The target was a PadR family transcriptional regulator from Bacillota.

Target sequence: MDAQLKKGVLEMCILHQCAAKDMYGYEIMKQIKTAFPDVYDGSIYAVLRRLHADGHTETYYGETSSGPKRKYYRITPEGKLYLTRITAEWHAIMLAVQGLGIR

Starting nanobody sequence: QVQLVESGGGSVQAGGSLRLSCAASGKDLRLYAMGWFRQAPGKEREGVAALDRNRGSTYYADSVKGRFTVSLDNAKNTVYLQMNSLKPEDTALYYCAALDEEGDRLLNTEYYEYWGQGTQVTVSA

Modelled complex:
Amino acid sequence: MDAQLKKGVLEMCILHQCAAKDMYGYEIMKQIKTAFPDVYDGSIYAVLRRLHADGHTETYYGETSSGPKRKYYRITPEGKLYLTRITAEWHAIMLAVQGLGIR
Amino acid sequence: QVQLVESGGGSVQAGGSLRLSCAASGKDLRLYAMGWFRQAPGKEREGVAALDRNRGSTYYADSVKGRFTVSLDNAKNTVYLQMNSLKPEDTALYYCAALDEEGDRLLNTEYYEYWGQGTQVTVSA
């Protein structure tokens, strides 16, 4: 798979998870690895850093009542718009490919 | 942004000891992992030791277990690598690295976002 295509798919998947609830990085990493077991952990963290640098997520530190704080990722309004666009593009690609007979 | 500056490298005879320091500046105290890595000429950078601040856990490469100790001084925002019983094969450029994320394979270079410039350690026979 082309590196740029894989990157875009990972961005969509990560943002989709963050849209459901705020998540900490290790939690996101484990969920993505379940769906994509061959993706390196470092690649997932690189996508997380890029999404944050692009303004699609923001971070904050949450805590348990007695434990160390965890870094959480929250999707931003800009991230929600981006997620909507890339999801629509993905669906358009899937429909086009299926229309050519690839299932 | 975190800036990392290593110091304490030098030359020592086999069996000797050195303590490396990595001073962190910029963001305070939300870093979850600090790691020490090394690179000998012509070899890939490899993990040596790491500290998970969130859980207080330490990790060591098999080649340095029992000889090296990683520790953190929160007041100075500095991580240390105490290297005892040094061997010629420990000769390398040593790097400090930081990751503001949780993880379970903290000796993996791919996790780390911030890196220092490195400090040379040379161990003579």

All structures and substitution effects described here were inferred from computer predictions, not measured.

## Design 1: Asp104→Glu and Tyr111→Lys

Both substitutions fell in the nanobody's CDR3 loop. Asp104 hydrogen-bonded to target Tyr26 and lay near the like-charged Asp41, while Tyr111 hydrogen-bonded to that aspartate and rested against it and target Tyr45.

The pair was expected to hurt, so the starting nanobody remained the parent sequence, the base for further substitutions. No reliable binding pose emerged. Losing the aromatic ring may have mattered, but the two effects could not be separated.

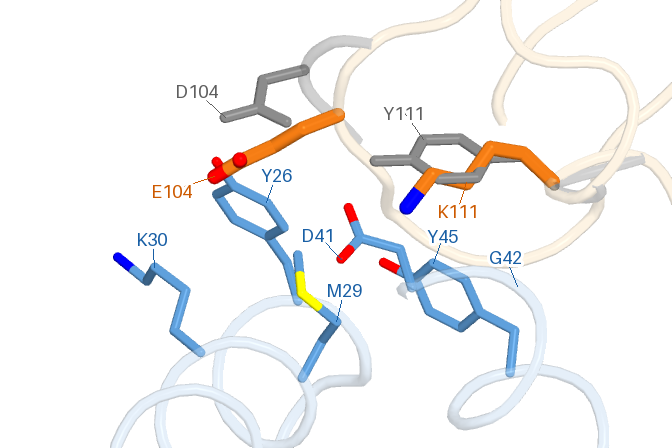
Asp104→Glu and Tyr111→Lys overlaid on the parent pose, with old side chains gray, new ones orange and target residues, including Tyr26, Asp41 and Tyr45, blue. Throughout, dashed lines are the polar contacts of just the one model drawn; the description keeps to bonds found in a majority of the models.

## Design 2: Asn54→Ile

In CDR2, Asn54 leaned against Pro68 in a target loop. Isoleucine made a poorer predicted binder, with no dependable placement on the target. A hydrophobic side chain might seem a good partner for proline, and the contacts did not explain the result.

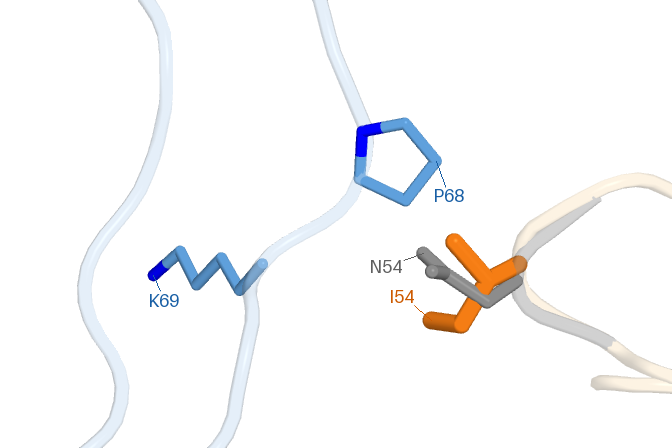
Asn54→Ile overlaid on the parent pose beside target Pro68 and Lys69.

## Design 3: Glu101→Tyr

Glu101 in CDR3 formed a salt bridge with target Lys71, hydrogen-bonded to target Tyr73 and nestled against both Tyr73 and Tyr45. Swapping in tyrosine was expected to hurt. The modelled complex became uncertain, plausibly because a neutral ring could not replace the carboxylate's pairing with lysine.

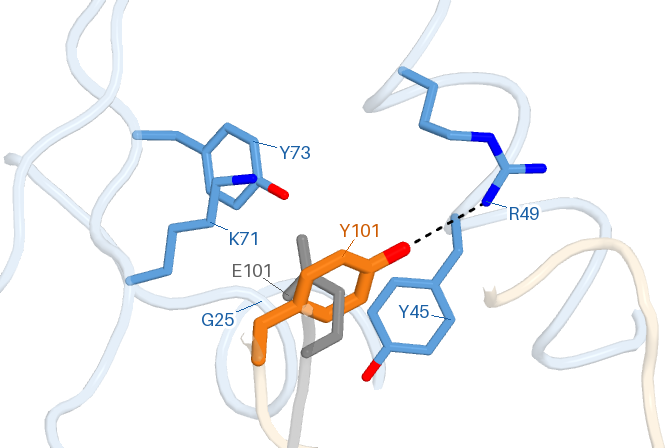
Glu101→Tyr among target Tyr45, Lys71 and Tyr73.

## Design 4: Glu101→Ser

The same glutamate, with its links to target Tyr45, Lys71 and Tyr73, was next shortened to serine. This too was a poorer predicted binder, without a trustworthy pose. Since both large and small neutral replacements fell short, the site probably favored glutamate's charge and reach.

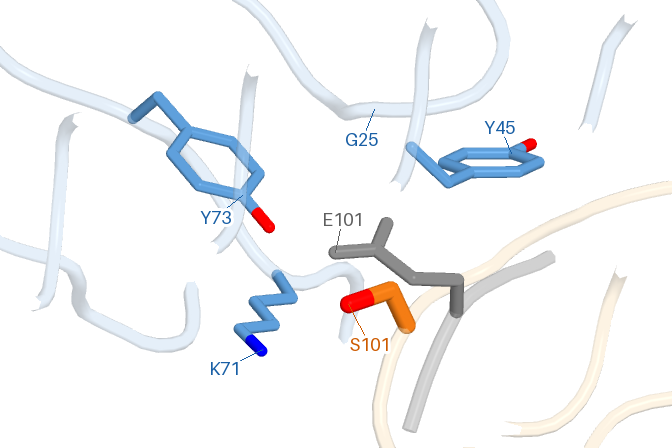
Glu101→Ser overlaid on the parent pose near target Tyr45, Lys71 and Tyr73.

## Design 5: Glu110→Asp

Further along CDR3, Glu110 lay against Gly42 in a target helix. Aspartate, which keeps the charge but is one carbon shorter, was expected to hurt. The pose was unresolved, though the result suggested that negative charge alone was not enough here.

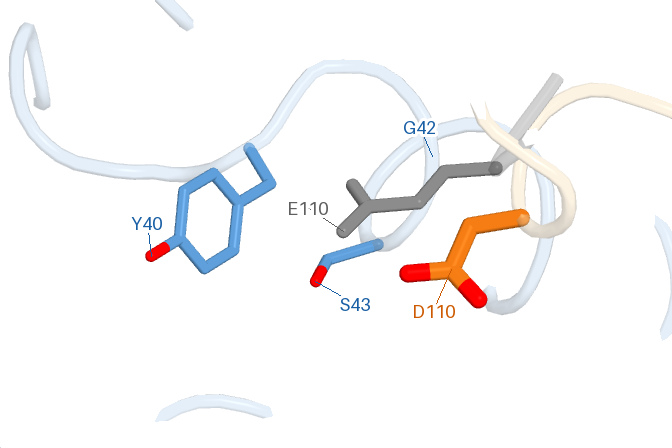
Glu110→Asp beside target Tyr40, Gly42 and Ser43.

## Design 6: Asp100→Tyr

The binder's Asp100, in CDR3, sat against the target's strands, hydrogen-bonding to Tyr61 and holding Lys71 through a salt bridge and a backbone hydrogen bond. Tyrosine here gave a poorer predicted binder. Its contacts could not be assigned reliably, but the lost charge pairing was a likely cause.

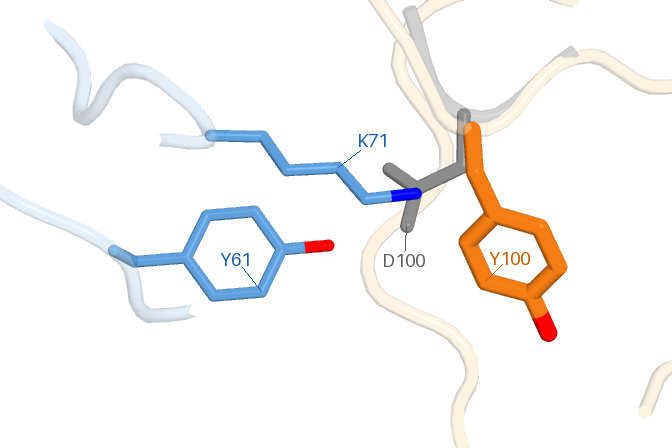
Asp100→Tyr overlaid on the parent pose with target Tyr61 and Lys71.

## Design 7: Asp100→Gln

Glutamine put a longer, neutral amide in place of the aspartate that engaged target Tyr61 and Lys71. The substitution was expected to hurt, and it left the binding geometry in doubt. Being able to hydrogen-bond apparently did not make up for losing a compact, charged group.

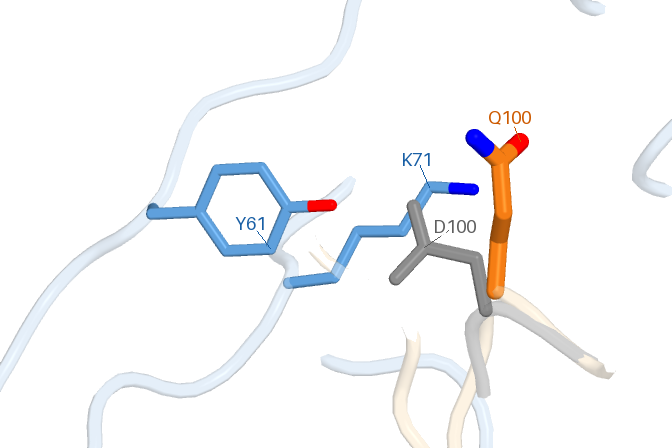
Asp100→Gln overlaid on the parent pose with target Tyr61 and Lys71.

## Design 8: Glu110→Asn

Asparagine both shortened and neutralized the binder side chain that rested on target Gly42. The result was a poorer predicted binder with no settled pose. Together with the aspartate result, this hinted that position 110 needed glutamate's length to reach the helix.

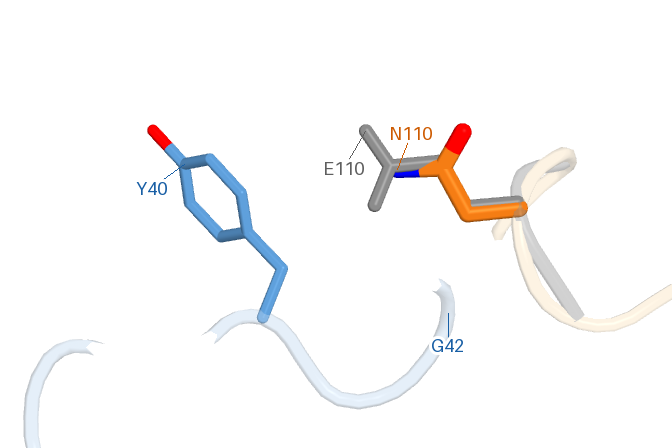
Glu110→Asn overlaid on the parent pose near target Tyr40 and Gly42.

## Design 9: Tyr32→Arg and Asp100→Phe

Tyr32 in CDR1 only grazed target Tyr61, whereas the binder's Asp100 bonded to both that tyrosine and target Lys71. Together, the substitutions were expected to hurt, and no convincing complex was modelled. Loss of the salt bridge would fit the earlier results at position 100, although the arginine may also have contributed.

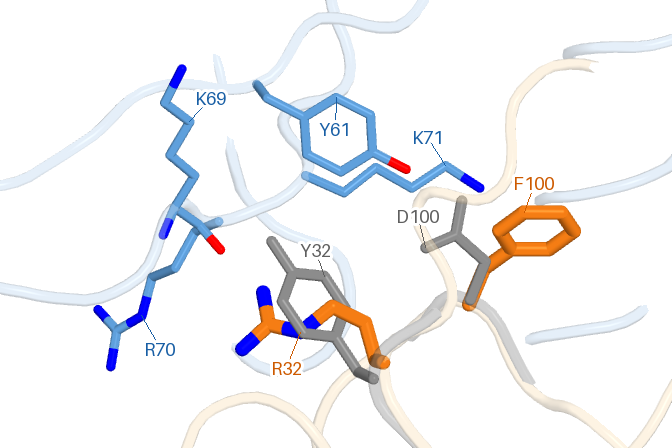
Tyr32→Arg and Asp100→Phe overlaid on the parent pose near target Tyr61, Lys69, Arg70 and Lys71.

## Design 10: Arg105→Asn and Tyr111→Phe

In CDR3, Arg105 formed a salt bridge with target Asp41 but also approached the target's positively charged Lys33. The binder's Tyr111 hydrogen-bonded to Asp41 and lay against both it and target Tyr45.

This design was a better predicted binder and became the parent sequence. Asn105 made no consistent contact, while Phe111 kept the packing against Asp41 and Tyr45 without the hydrogen bond. Easing repulsion from Lys33 while retaining the ring may explain the gain, but neither substitution was tested alone.

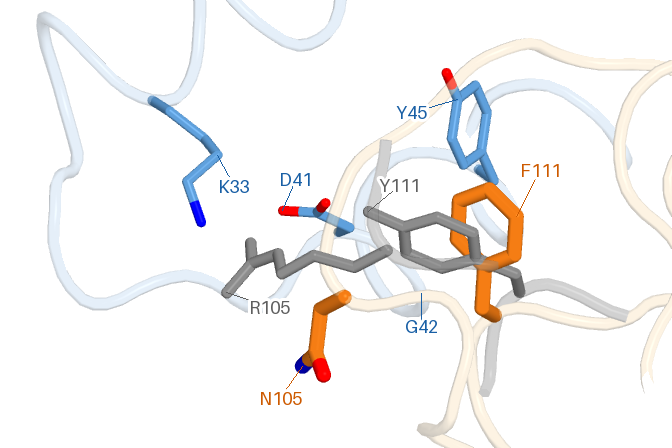
Arg105→Asn and Tyr111→Phe with target Lys33, Asp41 and Tyr45.

## Design 11: Gly103→Tyr

Gly103 in CDR3 made only glancing contact with target Tyr26. Adding a tyrosine side chain was expected to hurt. The nanobody could no longer be placed with confidence, perhaps because the loop needed glycine's flexibility or had no room for a ring.

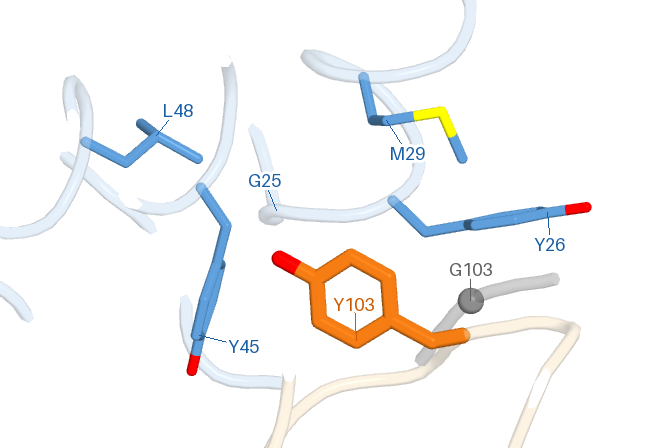
Gly103→Tyr among target Tyr26, Met29, Tyr45 and Leu48.

## Design 12: Glu110→Arg

Arginine reversed the charge of the binder residue lying on target Gly42. It produced a poorer predicted binder whose pose was unreliable. A long side chain alone was evidently insufficient, so the position may have depended on glutamate's length and charge together.

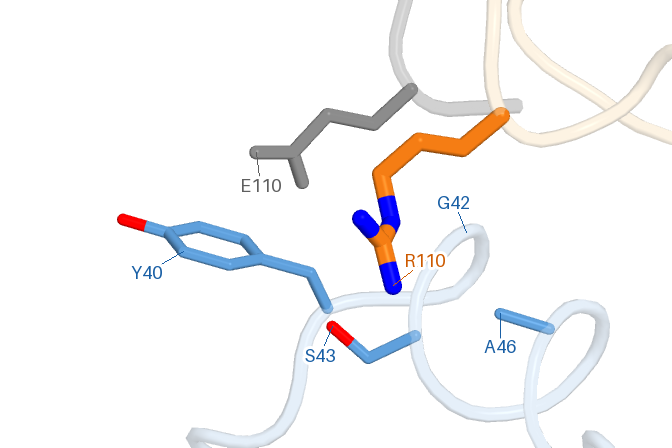
Glu110→Arg beside target Gly42, Ser43 and Ala46.

## Design 13: Asp100→Tyr and Asp104→Glu

In the parent sequence, Asp100 still engaged target Tyr61 and Lys71. The binder's Asp104 touched and hydrogen-bonded to target Tyr26 and formed a salt bridge with target Lys30, while remaining near Asp41.

The combination was expected to hurt and yielded no clear pose. Asp100→Tyr had already been unfavorable alone in the starting nanobody, so it could account for the result, leaving the effect of Asp104→Glu unknown.

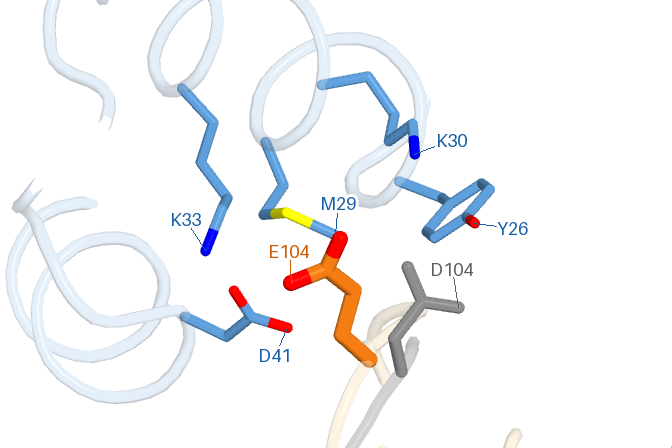
Asp104→Glu overlaid on the parent pose near target Tyr26, Lys30 and Asp41.

## Design 14: Asp100→Ser

Serine placed a small hydroxyl group where the binder's aspartate met target Tyr61 and Lys71. A poorer predicted binder resulted, again with uncertain geometry. Every replacement tried here had removed the negative charge, whatever its size, pointing to the Lys71 salt bridge as the likely requirement.

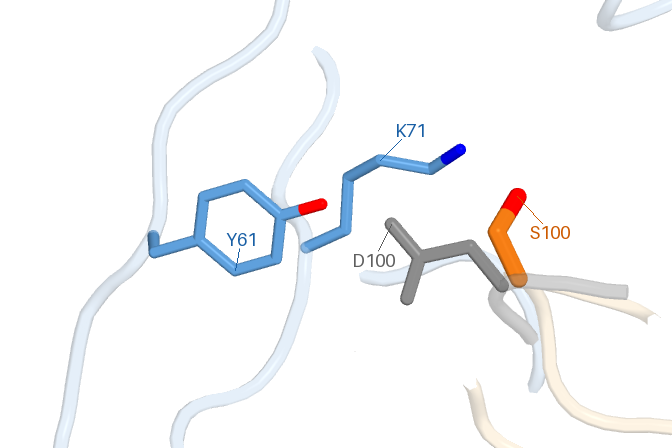
Asp100→Ser overlaid on the parent pose with target Tyr61 and Lys71.

## Design 15: Leu99→Ile

Leu99, just before the acidic stretch of CDR3, pressed against target Tyr45. Its isomer isoleucine made a far better predicted binder, which became the new parent sequence.

Ile99 merely brushed target Arg49. Packing was also lost between binder Asp100 and target Tyr61, and between binder Phe111 and target Asp41, so the contacts did not explain the gain. Isoleucine branches closer to the backbone and may have steadied a favorable loop shape.

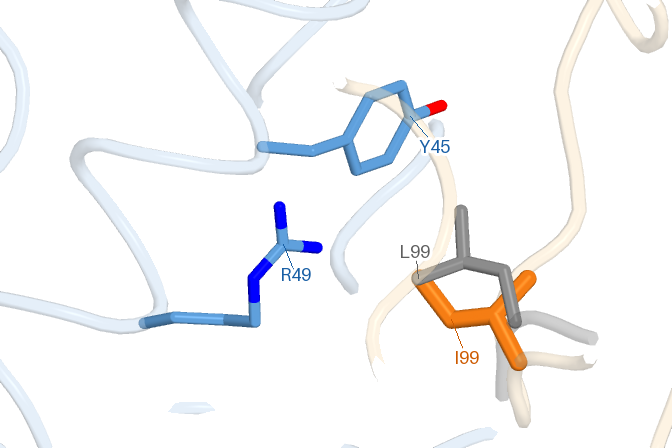
Leu99→Ile beside target Tyr45 and Arg49.

## Design 16: Arg30→Phe

Arg30 in CDR1 rested on target Tyr61, with its positive charge close to target Lys69. Phenylalanine was expected to help and was carried into the parent sequence.

Phe30 settled against target Pro68, which the binder's Asn54 no longer packed against. Meanwhile, binder Leu29 took up contact with Tyr61, and binder Glu113 gained a salt bridge to target Lys71. The benefit probably came from removing charge repulsion and pairing an aromatic face with the proline ring, perhaps aided by these other shifts.

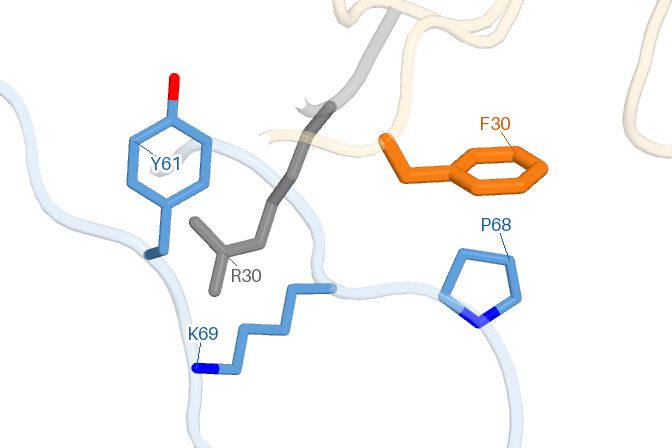
Arg30→Phe with target Tyr61, Pro68 and Lys69.

## Design 17: Asp104→His and Glu113→Leu

Both substitutions removed acids from CDR3. Asp104 had bonded to target Tyr26 and Lys30, while Glu113 lay along target Arg49 and paired with target Lys71.

This was a far poorer predicted binder, with no credible pose, and the parent sequence was kept. Giving up the salt bridges to Lys30 and Lys71 was a plausible cause, though neither substitution could be singled out.

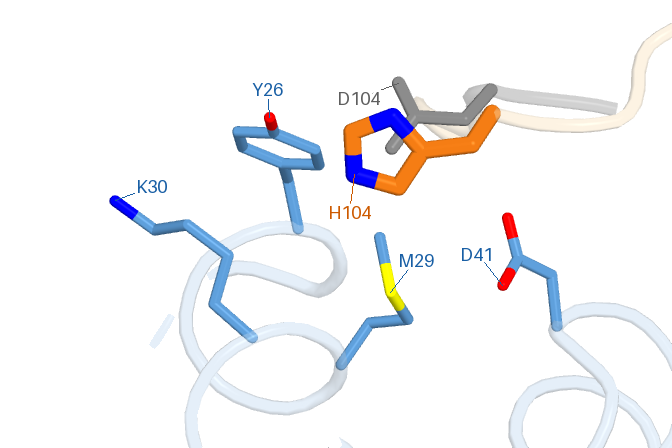
Asp104→His near target Tyr26, Lys30 and Asp41.

## What the predictions favored

The best overall was design 16, a far better predicted binder than the starting nanobody, with a confidently modelled interface. It carried Arg30→Phe, Leu99→Ile, Arg105→Asn and Tyr111→Phe.

Final sequence: QVQLVESGGGSVQAGGSLRLSCAASGKDLFLYAMGWFRQAPGKEREGVAALDRNRGSTYYADSVKGRFTVSLDNAKNTVYLQMNSLKPEDTALYYCAAIDEEGDNLLNTEFYEYWGQGTQVTVSA

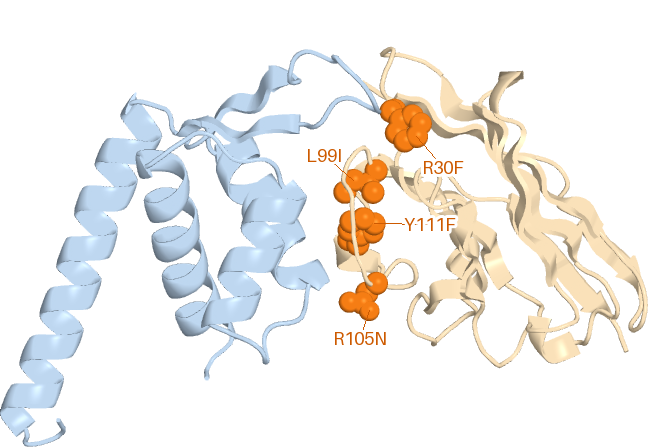
The final complex, with the target pale blue, the binder pale orange and side chains that differ from the start as orange spheres.

The predictions favored an acidic CDR3 matched to the target's basic residues and tyrosines. Asp100 and Glu101 paired with target Lys71 and hydrogen-bonded to Tyr61 and Tyr73, respectively. The binder's Glu102, Asp104 and Glu113 formed salt bridges with target Arg70, Lys30 and Lys71, although none of these acids was changed alone. Glutamate was also preferred at binder position 110, against target Gly42 and Ser43.

Around those charges, the predictions favored hydrophobic side chains: isoleucine over leucine at position 99, and Phe30 against target Pro68, with Leu29 on target Tyr61. The binder's Tyr32 hydrogen-bonded to the backbone of the Pro68 loop. Phe111 on target Tyr45 and a neutral Asn105, which ultimately hydrogen-bonded to target Asp41, were favored as a pair.

The changes to avoid, by these predictions, were neutralizing binder positions 100 or 101, shortening Glu110 or reversing its charge, removing the acids at 104 and 113 together, and putting a bulky ring at 103 or isoleucine at 54. Positive side chains near target Lys33 and Lys69 also appeared best left out.